# A nanobody against SecA: notes on the interface

## The starting design

The target is a 92-residue sequence from the bacterial preprotein translocase subunit SecA, and the binder is a 113-residue nanobody. Numbering runs sequentially along each chain, without an antibody numbering scheme.

Target: MVRASGLNATVVYDIFSGKSRPGRDHAIMLAFGLKCTLRETQRLLRLAGVSELWCKQRRDAIIIWCIRNGFDRIATDDELYRMGEATLLPAD

Starting design: QVQLVESGGGLVQPGRSLRLSCAASGYDISRRLMAWYRQAPGKQRELVASIYSDGRTEYADSVKGRFTISRDNGKNTVYLQMNSLKPEDTAVYYCNVPNTDYWGQGTQVTVSS

Predicted starting complex, target first:
């Protein structure tokens, strides 16, 4: 069974090849690409060695709400932007 | 409360088409990843197709070129157009919001002569 999504093949390849280490935001984006629930997302973040989402941090609370409400990564970034927080995927 | 209702299943001959619908209520699908899964007797539930909020789609290899997922945000409904149906497509089809545990009750599709 394929466990990894095709979220961004170049980014995934760079992580597995050791060209880059996953930052927290990249790990969150990977969780979206793997279609993780909130619980699975928190587990993925722990396994990646980064901090879990924390509901008392404003940006994290927005992300938590989006995951719980079924938003994908794109819609979650729209919410982050609307709310004045940094997006997961930088605009280029 | 949130409800996903699948419809459009049935018994069809191989090579024919069916269109499944997933009507959502209490829940706006326009900003969400939506997916169809299926489960045949004695097999694991498998992802069939997904559609992102921006309209991008993903398909299982077994259905690429035959199935098309789409959405109508105005009707708050997701569709699965299933063409060139094969007996191996026989399964209960479920509508799902993958980030969550929201599932429909499923609709049976049976492909046999």
């Amino acid at each position: 069974m394929v466990r990894a999504s095709g979220l961004n093949a170049t980014v995934v390849y760079d992580i597995f090849s050791g060209k880059s280490r996953p930052g927290r935001d990249h790990a969150i984006m990977l969780a979206f690409g793997l279609k993780c629930t909130l619980r699975e997302t928190q587990r993925l973040l722990r396994l990646a060695g980064v901090s879990e989402l924390w509901c008392k941090q404003r940006r994290d609370a927005i992300i938590i709400w989006c995951i719980r409400n079924g938003f994908d990564r794109i819609a979650t970034d729209d919410e982050l932007y609307r709310m004045g927080e940094a997006t997961l995927l930088p605009a280029d | 409360q949130v409800q996903l209702v699948e419809s459009g299943g049935g018994l069809v001959q191989p090579g024919r088409s069916l269109r499944l619908s997933c009507a959502a209520s209490g829940y706006d699908i326009s900003r969400r990843l939506m997916a169809w899964y299926r489960q045949a007797p004695g097999k694991q539930r498998e992802l069939v197709a997904s559609i992102y909020s921006d309209g991008r789609t993903e398909y299982a290899d077994s259905v690429k070129g035959r199935f098309t997922i789409s959405r109508d945000n105005g009707k708050n409904t997701v569709y699965l157009q299933m063409n060139s149906l094969k007996p191996e497509d026989t399964a209960v089809y479920y509508c799902n919001v993958p980030n969550t545990d929201y599932w429909g009750q499923g609709t049976q599709v049976t492909v046999s002569s």

Every structure here is computed, and every statement about binding is a prediction from a modelled interface, not a measurement.

The nanobody sits on the target stretch from Asn69 to Ile74 and on nearby Lys35. CDR1 lies along target Asn69, Gly70 and Phe71. CDR2 meets target Asp72 and Ile74, and its Glu58 forms a salt bridge with target Lys35. CDR3 touches target Lys35, Gly70 and Phe71.

Each variant is made from the parent, the best design so far, and compared with it. Changes always refer to the binder.

## CDR1 and CDR3 beside target Phe71 and Lys35

The first variant combines R31P and P98I. In CDR1, Arg31 packs on target Phe71 and forms a salt bridge with Glu79; in CDR3, Pro98 rests on target Lys35. Should the pair be adopted, the target is predicted to be held more tightly, so this becomes the parent.

Pro31 keeps the Phe71 contact, gives up the salt bridge and gains a backbone hydrogen bond with target Asp72. Ile98 stays on Lys35. Binder Asn99 now reaches target Thr37 and the backbone of Lys35 and Cys36, while some contacts with target Asn69 and Gly70 fade. Proline may steady CDR1 while isoleucine lets CDR3 resettle, but neither can be credited alone.

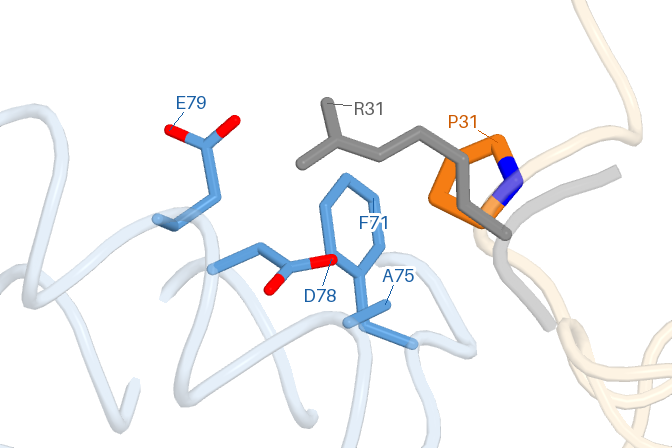
R31P near target Phe71, Ala75 and Glu79, with the old side chain gray, the new one orange and target residues blue. Only one of the repeated predictions is pictured each time, with dashes for its possible hydrogen bonds; the description keeps to bonds found in a majority of the models.

## CDR2 facing target Arg3 and Asp72

R56Y replaces an arginine that only grazes target Arg3. The thing to know about R56Y is that it strengthens the predicted interaction, and it is carried forward. Tyr56 packs on Arg3, and binder Asp54 gains a salt bridge to the same residue. Removing a positive charge probably lets Arg3 settle between an aromatic ring and a carboxylate.

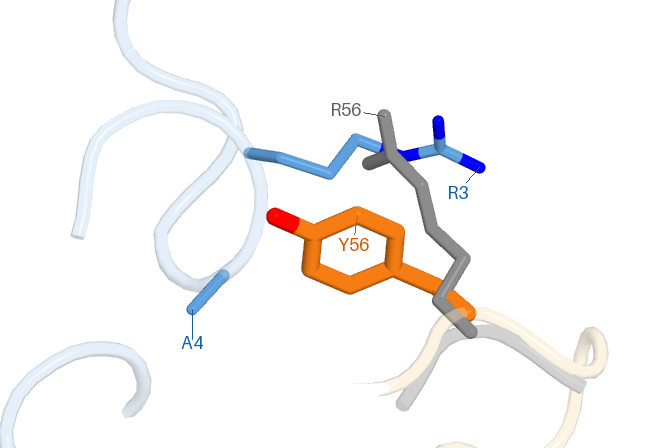
R56Y beside target Arg3 and Ala4.

D54H changes that aspartate, which also packs on target Ile74. What D54H produces in the model is much weaker binding, and the parent stays. His54 still touches Ile74, but the salt bridge is gone. This suggests that the negative charge facing Arg3 is the valuable part of Asp54.

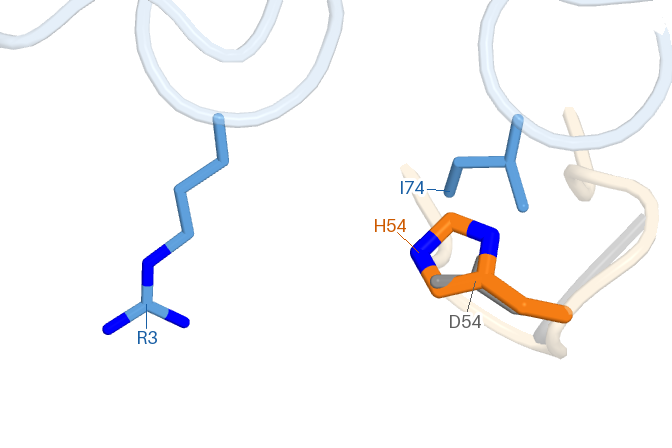
D54H with target Arg3 and Ile74.

D54G comes paired with N99R in CDR3. Asp54 contacts target Arg3 and Ile74, while Asn99 hydrogen-bonds to the backbone of target Lys35 and Cys36 and touches Thr37. Once both are made, the binder is expected to grip far more loosely than the parent, and they are dropped. The model finds no reliable placement for this variant. Losing the Asp54 charge could be enough, so the effect of Arg99 is unknown.

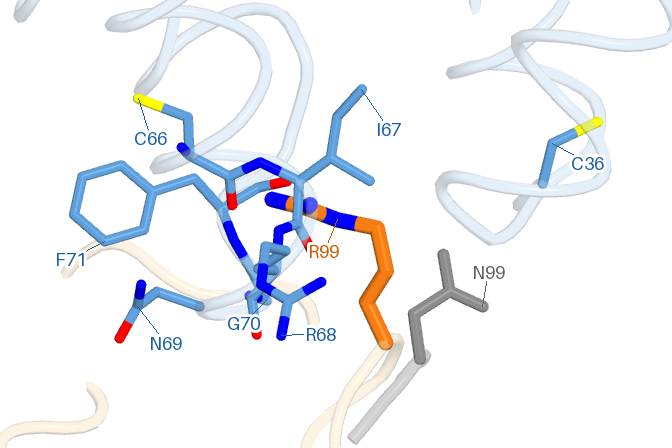
N99R laid onto the parent's pose, near target Cys36, Asn69, Gly70 and Phe71.

S53I alters a serine that hydrogen-bonds to target Asp72 through both backbone and side chain. The predicted call on S53I is that it greatly reduces binding, so serine stays. The variant has no dependable pose. Isoleucine lacks the hydroxyl and puts a branched hydrocarbon beside a carboxylate, which probably spoils a close polar fit.

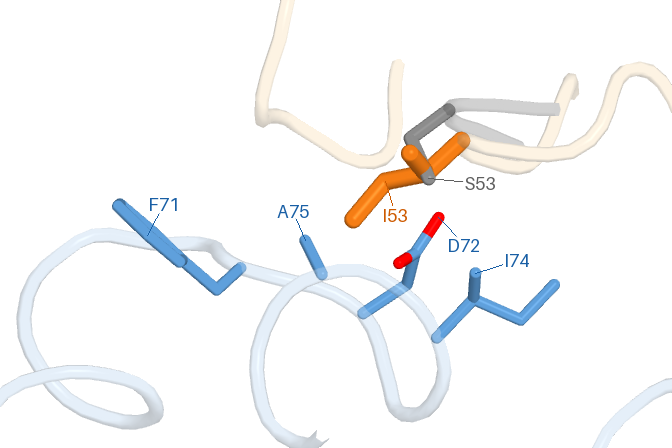
S53I laid onto the parent's pose, with target Phe71, Asp72, Ile74 and Ala75.

## CDR1 along target Asn69 to Asp72, with neighbouring loops

R32K and Y56H come together. Arg32 hydrogen-bonds to the backbone of target Asn69 and packs on Gly70 and Phe71; Tyr56 lies on target Arg3. This variant is classed as affinity-reducing in the prediction and is set aside. Lys32 keeps the arginine's contacts and adds packing on Asn69, while His56 both packs on Arg3 and hydrogen-bonds to it. The contacts do not explain the decline.

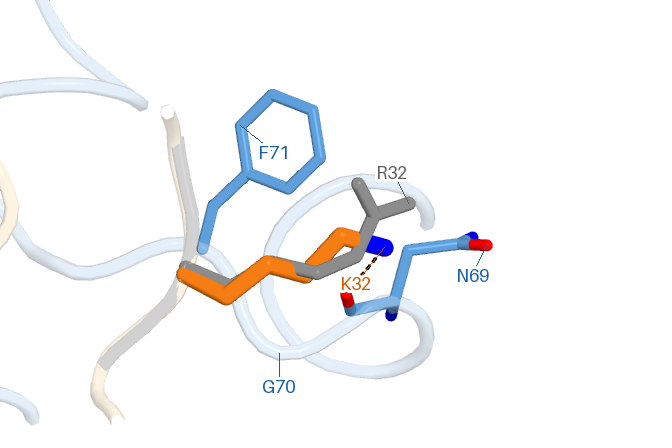
R32K beside target Asn69, Gly70 and Phe71.

L33I changes a leucine that packs on target Lys35 and shares a backbone hydrogen bond with Gly70. Should L33I be adopted, the modelled hold on the target tightens, making this the new parent. Ile33 keeps those contacts and also reaches target Asp72, and binder Tyr52 now packs on Lys35. Branching nearer the backbone may fill this space a little differently, to the benefit of its neighbours. There are apparent costs: binder Asp54 sits close to the like-charged Asp72, and binder Asn99 loses its bond to the Lys35 backbone.

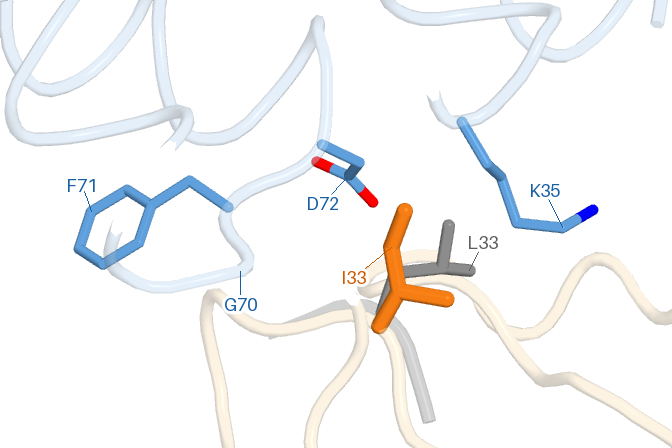
L33I among target Lys35, Gly70, Phe71 and Asp72.

P31L and Y56W enlarge Pro31, which rests on target Phe71, and Tyr56, which now covers target Arg3 and Ala4. The thing to know about this pair is that it sharply weakens the predicted interaction, and the parent stands. Leu31 adds a contact with target Ala75, while Trp56 keeps Arg3 but loses Ala4. Either the loss of proline's rigidity or a poor fit of the larger ring could be responsible.

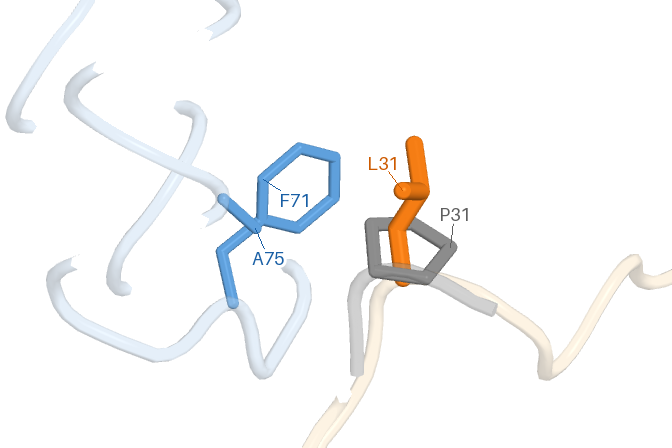
P31L with target Phe71 and Ala75.

The next variant joins R32K, Y56W and V97L. Arg32 lies along target Asn69 to Phe71, Tyr56 covers target Arg3 and Ala4, and Val97 in CDR3 brushes target Asn69 and Gly70. What these changes produce is far weaker computed binding, so none is kept. Lys32 loses Phe71, Trp56 again loses Ala4, and Leu97 hardly meets the target. Binder Thr100 also leaves Asn69, though Asn99 regains its Lys35 bond. Thinner packing is a plausible cause, but no single change is isolated.

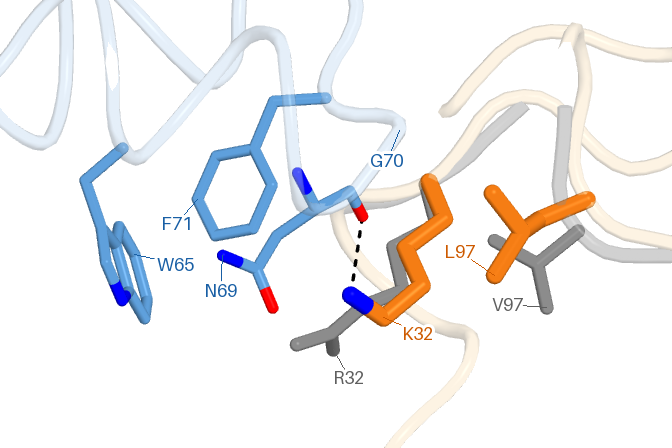
R32K and V97L near target Trp65, Asn69, Gly70 and Phe71.

## The surfaces around target Lys35 and Phe71

S50R, S53D and E58Q all fall in CDR2. Ser50 skims target Lys35, Ser53 bonds to target Asp72, and Glu58 pairs with target Lys35 and hydrogen-bonds to the backbone of Met1. Once these are made, the predicted grip is far looser than the parent's, and the variant is discarded. No trustworthy pose emerges. Each change is electrostatically suspect: Arg50 brings positive charge toward Lys35, Asp53 brings negative charge toward Asp72, and Gln58 cannot form a salt bridge.

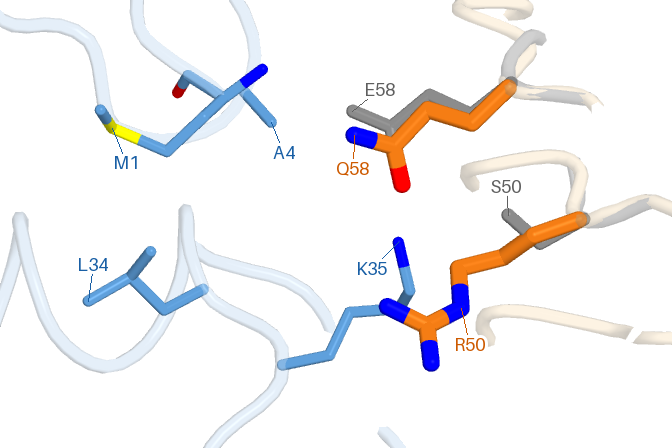
E58Q and S50R laid onto the parent's pose, near target Met1, Ala4 and Lys35.

Y52R replaces a CDR2 tyrosine that packs on target Ala4, Lys35 and Asp72 and hydrogen-bonds to Lys35. Here the predicted call is reduced binding, and the parent is unchanged. Arg52 retains only Asp72, and the salt bridge from binder Asp54 to target Arg3 disappears. An added positive charge probably sits poorly near Lys35 and Arg3.

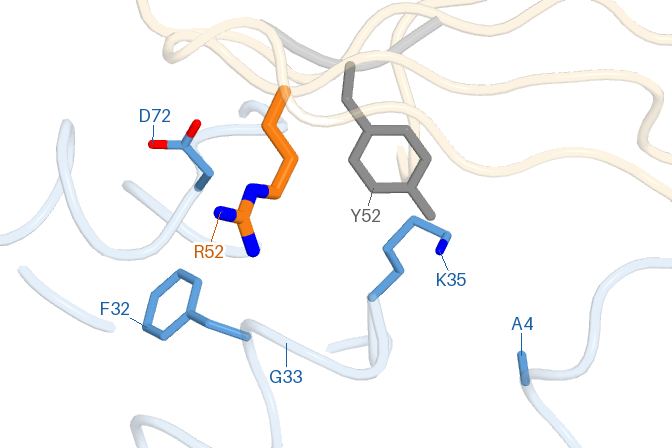
Y52R with target Ala4, Lys35 and Asp72.

P31Y, on its own, replaces the proline resting on target Phe71. Its predicted classification is strongly affinity-reducing, so proline stays. Tyr31 still packs on Phe71, and the contacts show no cause. Proline's compact shape or its restraint on the backbone may be what matters.

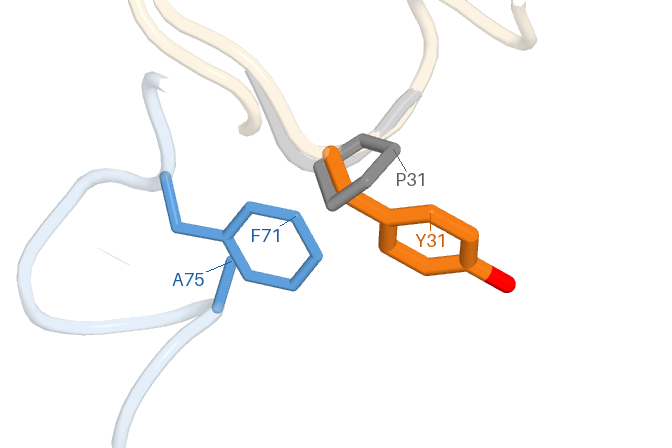
P31Y beside target Phe71 and Ala75.

## CDR2, CDR3 and the rim of the interface

Y52I, Y56R and N99Y arrive together. Tyr52 touches target Ala4, Lys35 and Asp72, Tyr56 covers target Arg3 and Ala4, and Asn99 meets target Thr37 and the Cys36 backbone. Should these be adopted, the target is expected to be held far more weakly, and they are not kept. The model cannot place this binder with confidence. Arg56 reverses an earlier gain by returning positive charge beside Arg3, though the other changes may contribute.

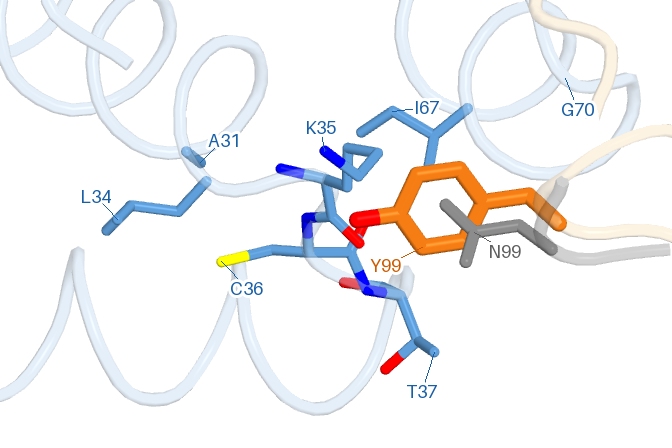
N99Y laid onto the parent's pose, near target Lys35, Cys36, Thr37 and Gly70.

Y27F, Y52H and T100I span all the CDRs. Tyr27 has no lasting target contact, Tyr52 meets target Ala4, Lys35 and Asp72, and Thr100 packs on target Asn69. The thing to know about this set is that it strengthens the modelled interaction, and it becomes the parent.

Phe27 still makes no steady contact, His52 only brushes the tyrosine's partners, and Ile100 grazes target Arg68. Binder Ile98 gains packing on target Gly70, and binder Asn99 shifts its hydrogen bond from the target's Cys36 backbone to that of Lys35. The gain may be indirect, through a resettled CDR3, and cannot be assigned to one change. Tyr52's close contacts appear dispensable in this setting.

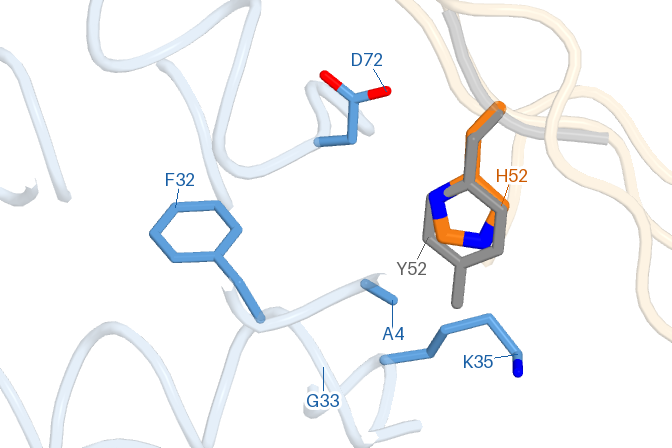
Y52H with target Ala4, Lys35 and Asp72.

E58W is paired with V97N. Glu58 holds its salt bridge with target Lys35, and Val97 lightly touches target Asn69 and Gly70. What the pair produces is much weaker predicted binding, so the parent remains. There is no credible pose to inspect. Trading the salt bridge for a bulky neutral ring is the likelier cause, although Asn97 is not tested alone.

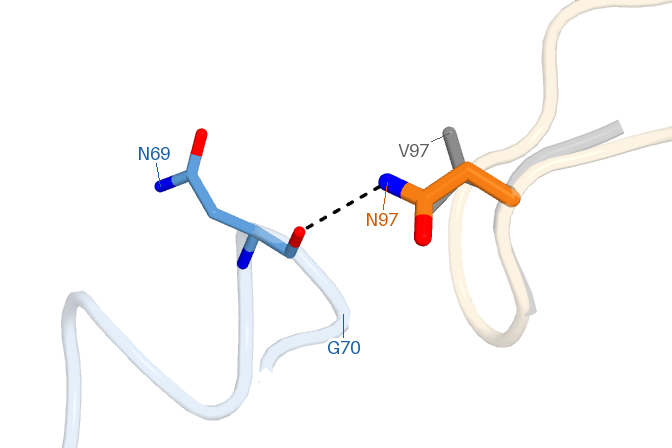
V97N near target Asn69 and Gly70.

## CDR1 positions 31 and 33

P31Y is now made in the current parent, where Pro31 still packs on target Phe71. Once it is made, the binder is predicted to grip far more loosely, and proline is retained. Tyr31 touches both Phe71 and target Ala75. As with Leu31, the wider contact comes with no benefit, again suggesting that compactness or loop shape matters more.

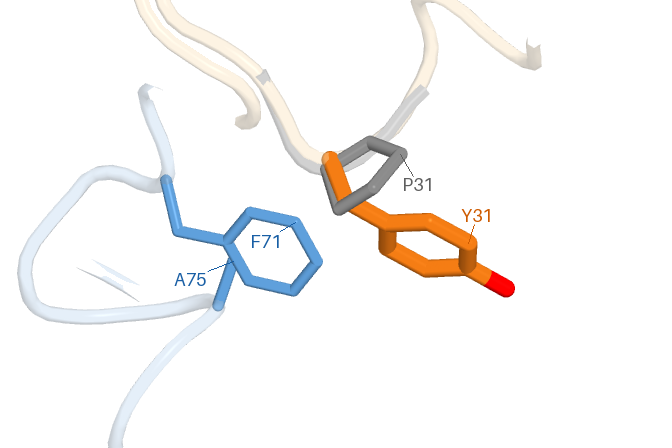
P31Y with target Phe71 and Ala75.

I33L restores the original leucine where Ile33 packs on target Lys35 and Asp72 and bonds to the Gly70 backbone. The predicted call is essentially unchanged binding, so the parent keeps isoleucine. Leu33 loses Asp72 but keeps the rest. Elsewhere in the binder, framework Leu47 gains target Lys35, His52 gains target Ala4, Asn99 regains the target Cys36 backbone, and Asp54 no longer crowds target Asp72. These shifts may cancel, so isoleucine's earlier advantage seems to depend on its surroundings.

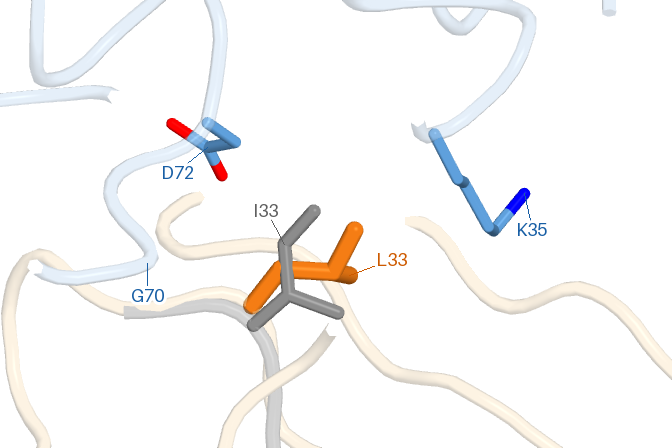
I33L with target Lys35, Gly70 and Asp72.

## What the target asks of a binder

The best design overall carries Y27F, R31P, L33I, Y52H, R56Y, P98I and T100I. It is predicted to bind far better than the starting design, with a confidently modelled interface.

Final design: QVQLVESGGGLVQPGRSLRLSCAASGFDISPRIMAWYRQAPGKQRELVASIHSDGYTEYADSVKGRFTISRDNGKNTVYLQMNSLKPEDTAVYYCNVINIDYWGQGTQVTVSS

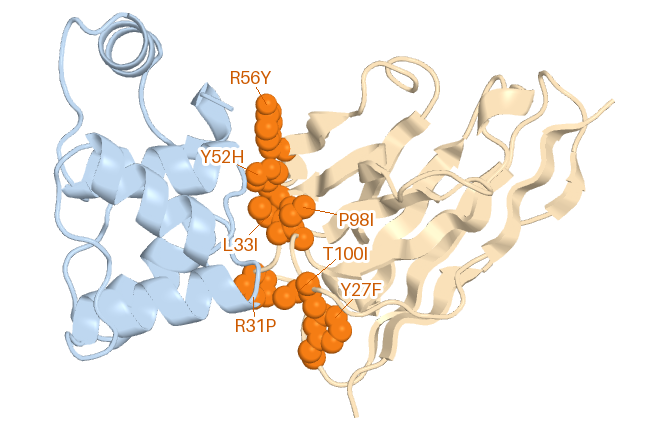
The whole final complex, with the target pale blue, the binder pale orange and side chains that differ from the start as orange spheres.

The predictions favor a CDR2 that complements the target's charges: acidic Asp54 and aromatic Tyr56 at target Arg3, and the small hydroxyl of Ser53 at target Asp72. Acidic Glu58 at target Lys35 also looks valuable, although it is only ever changed in combination.

In CDR1 they favor compact Pro31 on target Phe71, and isoleucine or leucine at 33, packing on target Lys35 while its backbone bonds to Gly70. Binder Arg32 lies along target Asn69 to Phe71. In CDR3, nonpolar Ile98 covers target Lys35 and Gly70, and polar Asn99 meets the target's Lys35 backbone and Thr37. Support for these last three binder residues comes only from contacts and combined changes.

The predictions argue against arginine at binder positions 52 and 56, removing the charge at 54, a bulky hydrophobic residue at 53 and tyrosine at 31. Lysine at 32 and tryptophan at 56 appear only in variants predicted to bind more weakly, though never alone. Overall, matched charges and compact fits fare better in these models than larger side chains.